A tryptophan on a β-strand was the most distinctive residue of this site on ACR, a protein from Hyphomicrobiales. Around it lay several methionines, a polar helix and loops bearing arginine and lysine.

Target sequence: MKRTFGNWKMLAAAFLLLFGGLAVAQTEITFETSRLTLHTATGDHEIVVELAETEQQRQRGLMYRTELAPDHGMIFDLGQPRTASMWMANTLIPLDMVFIRTDGSVAGYYEQAEPGSKRVIASREPVKYVLELAGGQAQAYGLKPGDTVTGPALKQ

Starting minibinder, 63 residues: GNMHREVSDGYVYVAGIKFSKEEIKALLKKYGFSEEFAEATIKGNLSLEDKEKLVDVVRKYLQ

Here is the predicted structure of the unmutated complex.
């Protein structure tokens, strides 16, 4: 019996508890992909980002990832501007965290967040987005507070 | 990273899968992990090496 294959197709076989065992499809947290550009003193840097837009997506974040390419990241959309509270719980790789205002300007960043740390890292002001990059990439891009981030991932 | 929140919803998220505390304990016991490992998983106290083991178990569960 096929399970979870093509769930949206409503396969003809109804799933039921038949023998006291339950084979239930688990809800998967998946992330759509988009793009953004960092405009820094060193130039324009295009980044492929996964979007964390729901509460469940933001809570999952980059947990358990064993790699993140230098030109890839995750952008967290906080909905309304607010103090971002981030941490590295269950995170296996070092990350840079970039705090981005509603207008796309960089409010600040935290470099080389330590894998596994449960220390809360908070933005110093309300922000709408947090961009997480592989540790070291903020420096590699020449990122500074006041730089501009643009692209479809910001959904302005 | 991920967003920290002040109130835990009582769930553990592994490899994009949402588990109750009871579900993740049962899964880990099935694959031969100790109760101490399960408690450390729930509290977020696993070493990086052990977190990779956790991901491997959950991936096999999805197969």
């Amino acid at each position: 019996m096929k399970r979870t294959f093509g769930n949206w197709k409503m396969l003809a076989a109804a799933f039921l508890l038949l023998f006291g065992g339950l084979a239930v499809a688990q809800t998967e947290i998946t992330f759509e992909t988009s793009r953004l550009t960092l405009h820094t003193a060193t130039g324009d840097h295009e980044i492929v980002v996964e979007l964390a837009e729901t509460e469940q997506q933001r809570q999952r974040g980059l947990m358990y990832r064993t790699e993140l390419a230098p030109d890839h990241g995750m952008i967290f959309d906080l909905g309304q501007p607010r103090t971002a509270s981030m941490w590295m719980a269950n995170t296996l790789i070092p990350l840079d965290m970039v705090f981005i205002r509603t207008d796309g300007s960089v409010a600040g960043y935290y470099e080389q967040a330590e894998p596994g740390s449960k220390r809360v890292i908070a933005s110093r002001e309300p922000v709408k987005y947090v961009l997480e990059l592989a540790g070291g990439q903020a420096q590699a891009y020449g990122l500074k507070p006041g730089d501009t981030v643009t692209g479809p991932a910001l959904k302005q | 990273g991920n967003m920290h929140r002040e109130v835990s919803d009582g769930y553990v998220y592994v490899a994009g899968i949402k588990f109750s505390k009871e579900e993740i304990k049962a899964l880990l016991k099935k694959y031969g992990f100790s109760e101490e490992f399960a408690e450390a998983t729930i509290k977020g106290n696993l070493s990086l090496e052990d977190k990779e083991k956790l991901v491997d178990v959950v991936r096999k569960y999805l197969q």

All structures and binding changes described here were predicted by computation, not observed in experiments. Each mutant was compared with the working design, the best up to that point.

## Mutant 1: Ile17Leu

Ile17Leu, in the binder's fourth strand, was about level with the start by the score. Neither could be placed reliably on the target, so there were no contacts to compare, and the start remained the working design.

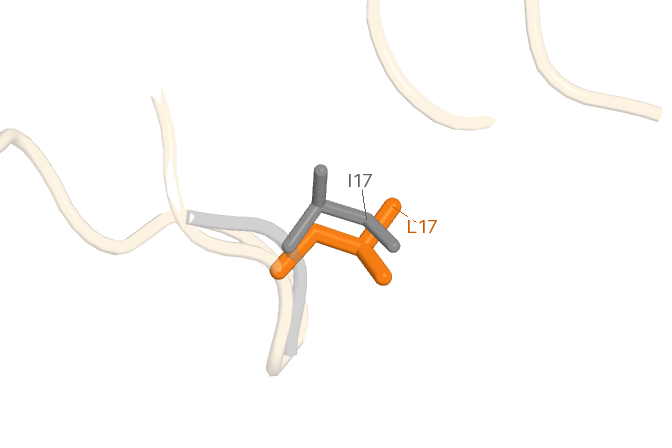
Ile17Leu, with the old side chain gray and the new one orange; target residues, blue in close-ups, were too distant to draw here. Only one of the repeated predictions is pictured each time, with dashes for its possible hydrogen bonds; a bond that most other predictions lack is treated as absent in the text.

## Mutant 2: Ala15Leu

Ala15Leu was expected neither to help nor to hurt. It enlarged a hydrophobic side chain in a binder loop, but the binding mode stayed uncertain, and alanine was retained.

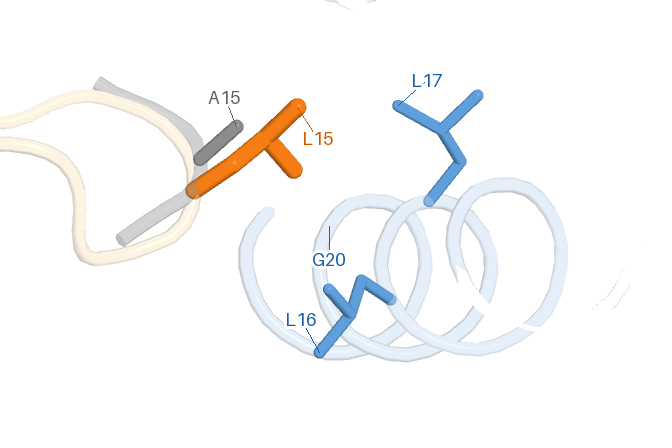
Ala15Leu, with the old binder overlaid on the new pose beside target Leu16, Leu17 and Gly20.

## Mutant 3: Gly16Tyr

Gly16Tyr was inferior by the score. Glycine allows loop conformations that tyrosine adopts poorly, which may have mattered, but there was no dependable complex to interpret.

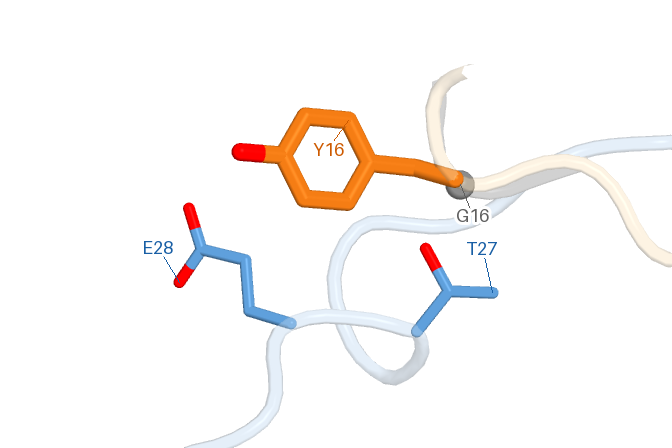
Gly16Tyr, overlaid in the new pose near target Thr27 and Glu28.

## Mutant 4: positions 2, 13, 17 and 45

Asn2Leu/Tyr13Phe/Ile17Tyr/Asn45Gln was expected to hurt. It altered three binder strands and a loop without settling the binder's placement, and no single mutation could be blamed.

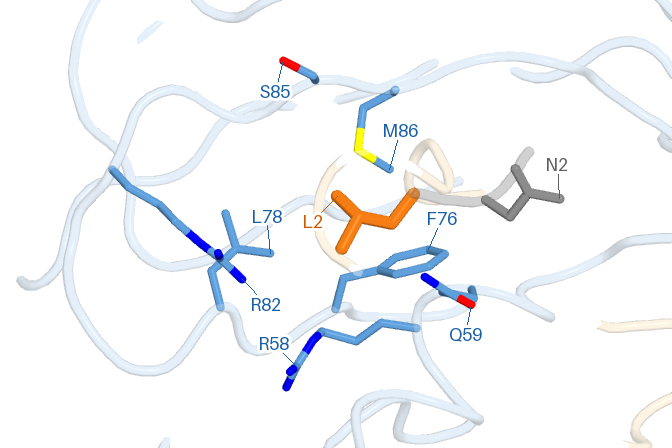
Asn2Leu among target residues including Arg58, Phe76, Leu78 and Met86.

## Mutant 5: Leu48Trp

Leu48Trp left the score essentially unchanged. A large aromatic ring on the binder's third helix brought no well-defined interface, and the start was kept.

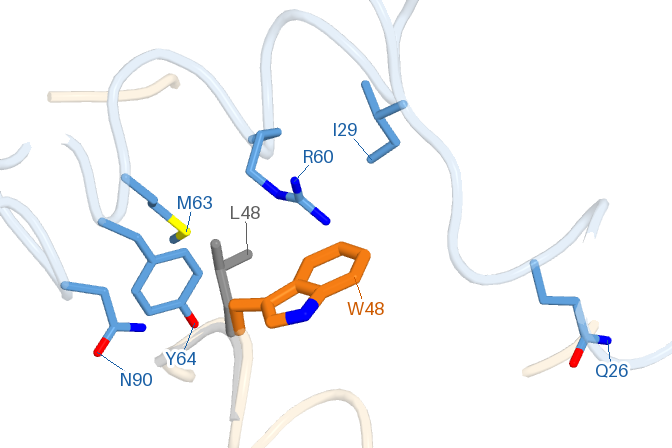
Leu48Trp, overlaid in the new pose, with target residues including Arg60, Met63 and Tyr64.

## Mutant 6: positions 4, 8, 52 and 62

His4Ala/Ser8Val/Glu52Gln/Leu62Lys was far superior by the score and became the working design. The binder now took a well-defined position. Its Ala4, in the loop after the first strand, formed a backbone-to-backbone hydrogen bond with target Ser85 and nestled against Met86 and the tryptophan, Trp87. Binder Val8, on the second strand, rested on target Glu55.

On the third helix, Gln52 hydrogen-bonded to the backbone of target Lys118 and Val120 and lay against Arg119 and Val120, while binder Lys62 made no lasting contact. Alanine plausibly fitted where histidine was too bulky, and glutamine can donate hydrogen bonds to backbone carbonyls, as charged glutamate cannot. The four mutations came together, however, so the credit could not be divided.

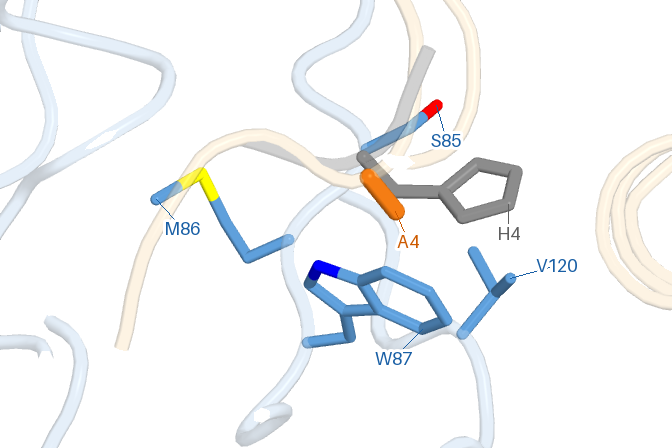
His4Ala beside target Ser85, Met86, Trp87 and Val120.

## Mutant 7: positions 4, 7, 13 and 59

Ala4Phe/Val7Ser/Tyr13Met/Arg59Lys was expected to hurt greatly. Binder Phe4 kept the backbone bond to target Ser85 but left Met86 and reached Val120. Ser7 lost valine's glancing contact with target Arg82, and position 13, on the third strand, moved from target Glu55 to Gln59. On the third helix, Lys59 gave up arginine's contacts with target Trp87 and Lys118.

Binder Arg5, Gln52 and Val55 each lost a contact too. The phenyl ring may have wedged the surfaces apart, though its effect was not isolated.

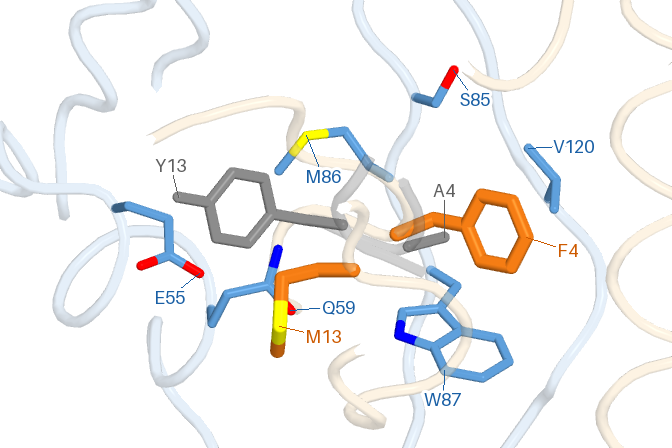
Ala4Phe and Tyr13Met, with target residues including Glu55, Gln59, Trp87 and Val120.

## Mutant 8: positions 2, 3, 6 and 59

By the score, Asn2Arg/Met3Phe/Glu6Phe/Arg59Glu was far inferior. In the binder's first strand, Arg2 retained backbone pairing with target Trp87 but lost asparagine's additional hydrogen bonds to Trp87 and the Ala89 backbone. Phe3 preserved methionine's contacts with target Arg58, Leu78 and Met86.

On the second strand, Phe6 forfeited salt bridges to target Arg58 and Arg82, whereas binder Glu59 gained one with target Lys118. The polar losses probably outweighed any gain, but the combination could not rank its members.

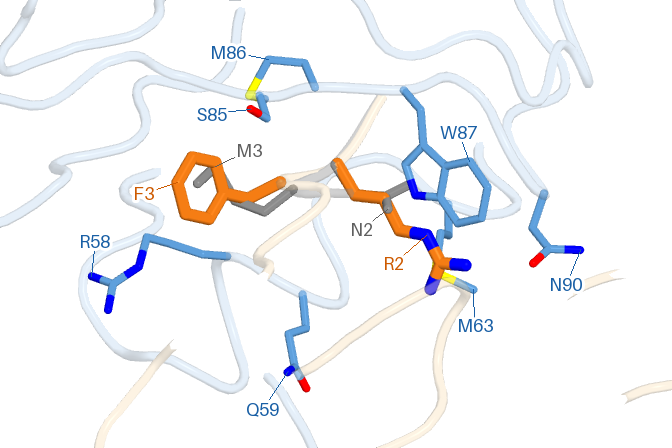
Asn2Arg and Met3Phe, with target residues including Arg58, Met63, Met86 and Trp87.

## Mutant 9: Gly1Val

Gly1Val, at the binder's N-terminus, was expected to hurt severely. Valine kept the backbone bonds to target Leu62 and Thr91 and added contacts with Met86, Met88, Leu95, Met97 and Glu132. Yet the hydrogen bond to Glu132 disappeared, and binder Arg5 and Glu6 lost packing. The extra contacts may therefore have reflected crowding in a tight space.

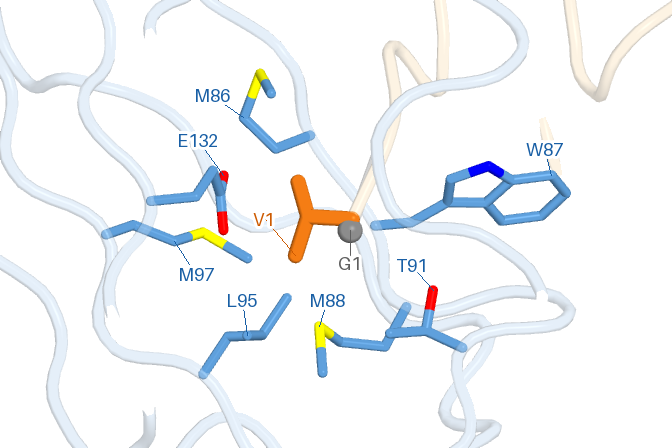
Gly1Val amid target residues including Met86, Met88, Thr91, Leu95 and Glu132.

## Mutant 10: Ala15Met

Ala15Met proved far inferior by the score. The alanine methyl had rested against target Trp87, and with methionine the binder could no longer be placed reliably, suggesting little room beside the ring. Leucine had been neutral here earlier, presumably because there was then no settled interface to disturb.

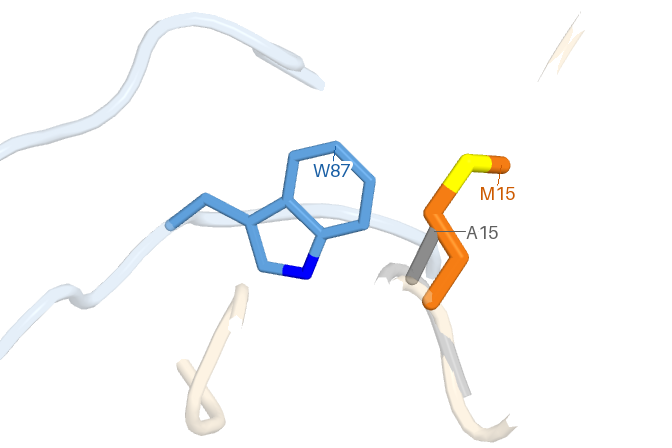
Ala15Met next to target Trp87.

## Mutant 11: Glu6Leu

Glu6Leu was expected to hurt a great deal. Glutamate had bridged target Arg58 and Arg82, whereas leucine left the binding mode uncertain. This single mutation suggested that the charge pairing helped anchor the binder.

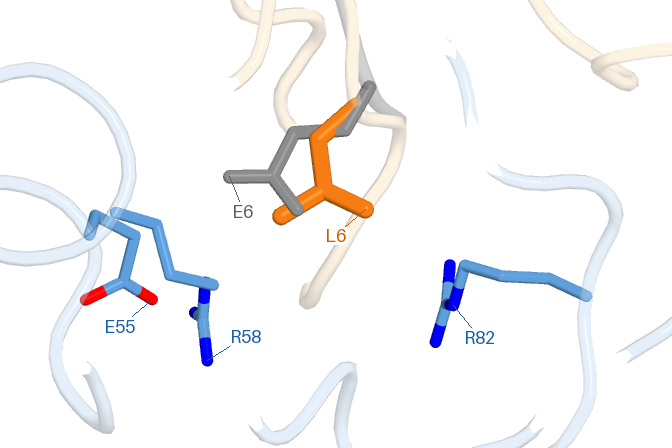
Glu6Leu with target Glu55, Arg58 and Arg82.

## Mutant 12: Ile17Leu

Ile17Leu, now made in the background of mutant 6, was superior by the score and joined the working design. Neither side chain touched the target consistently, so contacts did not explain the gain; packing within the binder was one possibility. The same mutation had been neutral in the start, so its value depended on context.

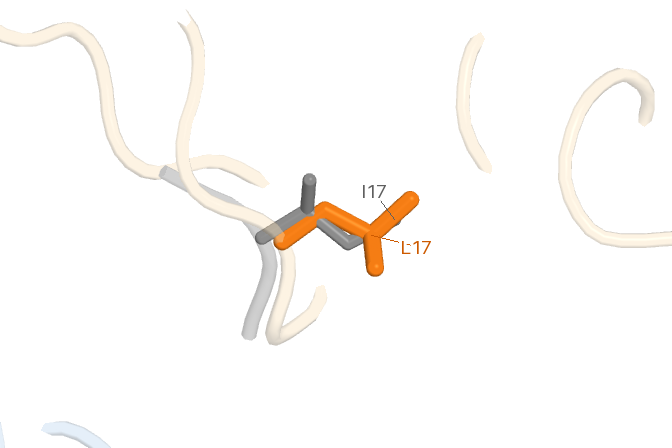
Ile17Leu, with no target residue near enough to draw.

## Mutant 13: positions 4, 6, 51 and 52

Ala4Gly/Glu6Asp/Lys51Met/Gln52Met was far inferior by the score. The binder shifted, and Gly4 only grazed target Gln59 and Trp87, without the backbone bond to Ser85. Asp6 kept the negative charge but lost the salt bridges, perhaps through its shorter reach. Neither new methionine engaged the target, although Lys51 had brushed it and Gln52 had hydrogen-bonded to it. Individual effects could not be separated from the overall shift.

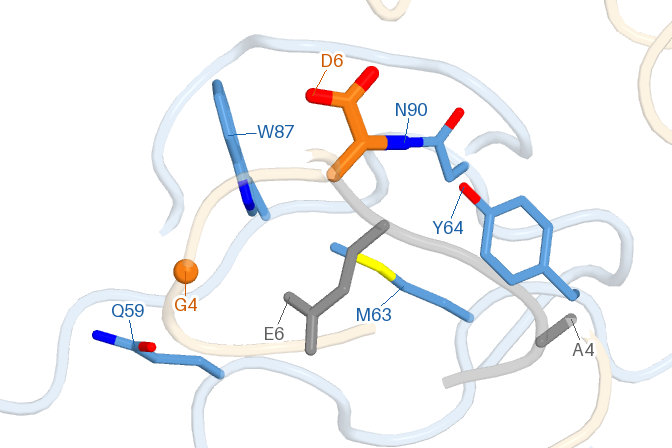
Glu6Asp and Ala4Gly, overlaid in the new pose, with target residues including Gln59, Met63 and Trp87.

## Mutant 14: Gln52Tyr

Gln52Tyr was expected to hurt badly. Glutamine had gripped the backbone of target Lys118 and Val120, and with tyrosine no trustworthy complex emerged. A rigid ring probably could not reproduce the amide's hydrogen-bonding geometry.

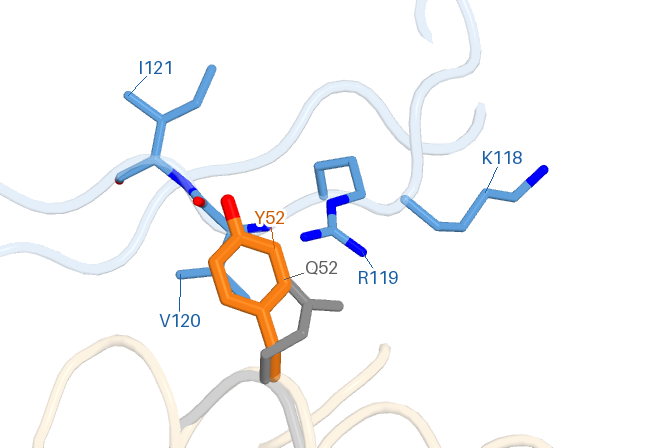
Gln52Tyr, laid onto the earlier pose beside target Lys118, Arg119, Val120 and Ile121.

## Mutant 15: Glu6Arg

The charge reversal Glu6Arg was inferior by the score. Arginine formed a salt bridge with target Glu55 and a hydrogen bond to the Leu78 backbone, but brought positive charge close to Arg58 and Arg82, glutamate's former partners. The new bonds may explain why it fared less badly than leucine.

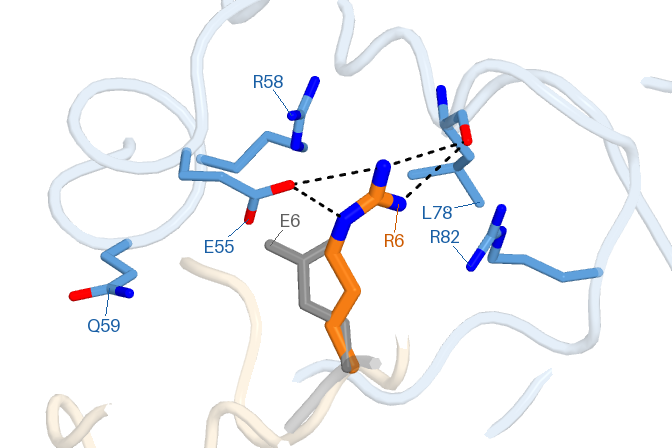
Glu6Arg with target Glu55, Arg58, Gln59, Leu78 and Arg82.

## Mutant 16: Ala15Ser

Ala15Ser was expected to hurt. Both residues lay against target Trp87, so the contacts alone gave no reason. A hydroxyl may have suited the largely nonpolar ring less well than a plain methyl.

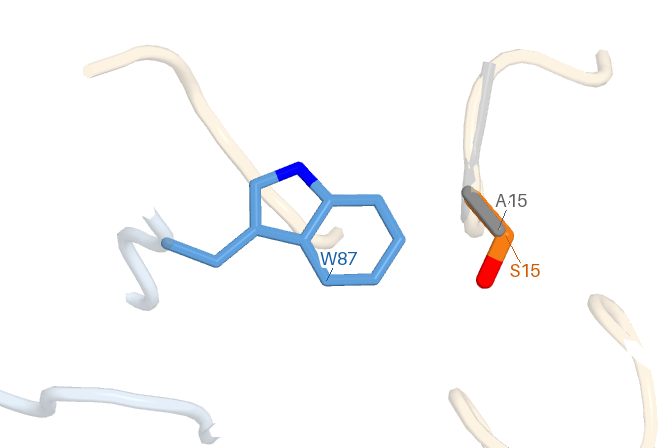
Ala15Ser beside target Trp87.

## Mutant 17: Gly1His

With Gly1His, the design was far inferior by the score. Histidine touched target Met63 but lost glycine's backbone bonds to Leu62 and Thr91. Hydrogen bonds from binder Asn2 to target Ala89 and from binder Arg5 to target Ser85 also vanished. As with valine, a side chain here seemed to unseat the N-terminal segment.

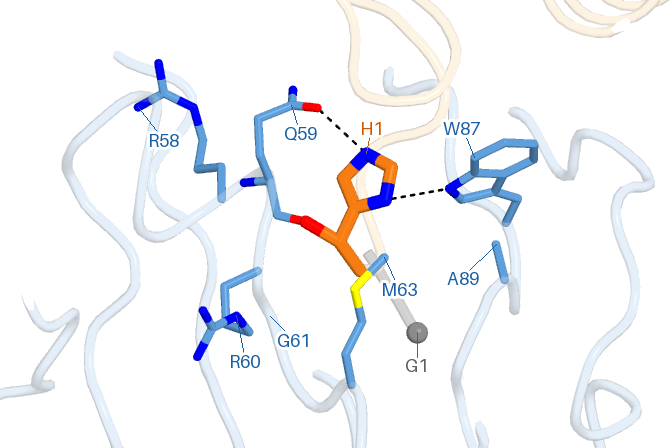
Gly1His, overlaid in the new pose, with target residues including Gly61, Met63, Trp87 and Ala89.

## Mutant 18: Arg59Glu

Arg59Glu on its own was expected to help, and it was kept. Both binder side chains lay against target Trp87 and Lys118, but glutamate formed a salt bridge with the lysine where arginine had presented a like charge. Exchanging repulsion for attraction likely explained the gain, which the accompanying mutations had apparently masked in mutant 8.

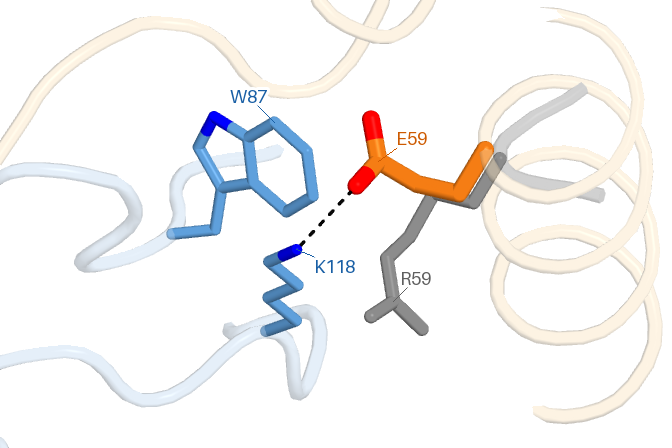
Arg59Glu with target Trp87 and Lys118.

## The resulting design and the target's preferences

Mutant 18 was the best overall, far superior to the start by the score. It carried His4Ala/Ser8Val/Ile17Leu/Glu52Gln/Arg59Glu/Leu62Lys, and its interface was predicted with confidence.

Final sequence: GNMAREVVDGYVYVAGLKFSKEEIKALLKKYGFSEEFAEATIKGNLSLEDKQKLVDVVEKYKQ

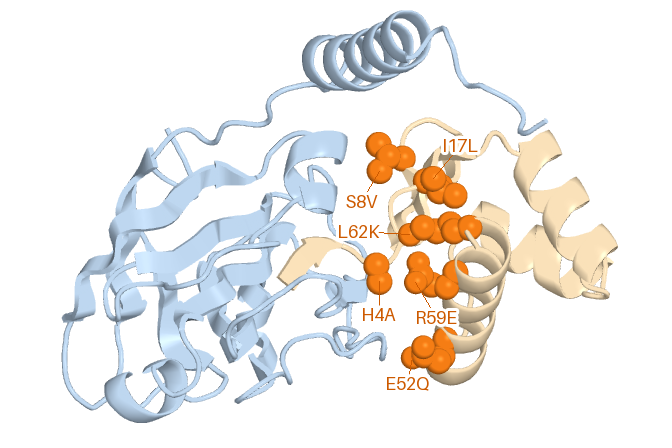
The final complex, with the target pale blue, the binder pale orange and side chains that differ from the start as orange spheres.

The predictions favored a binder whose first four residues paired their backbone with target Leu62, Trp87, Arg58 and Ser85, respectively. Position 1 did best with no side chain. Hydrogen-bonding Asn2, hydrophobic Met3 and small Ala4 completed the segment, though these were varied only in combinations.

Around target Trp87 and Val120, the favored binder offered nonpolar surface from Ala15, Leu48 and Val55, while its Gln52 amide held the neighboring target loop by the backbone. Glutamate was preferred at position 6, facing target Arg58 and Arg82, and at position 59, facing target Lys118. Away from the interface, leucine was favored over isoleucine at position 17.

The predictions argued against added bulk at binder positions 1 and 15, a hydroxyl at 15, tyrosine at 52, a hydrophobic residue at 6, and positive charge at 6 or 59.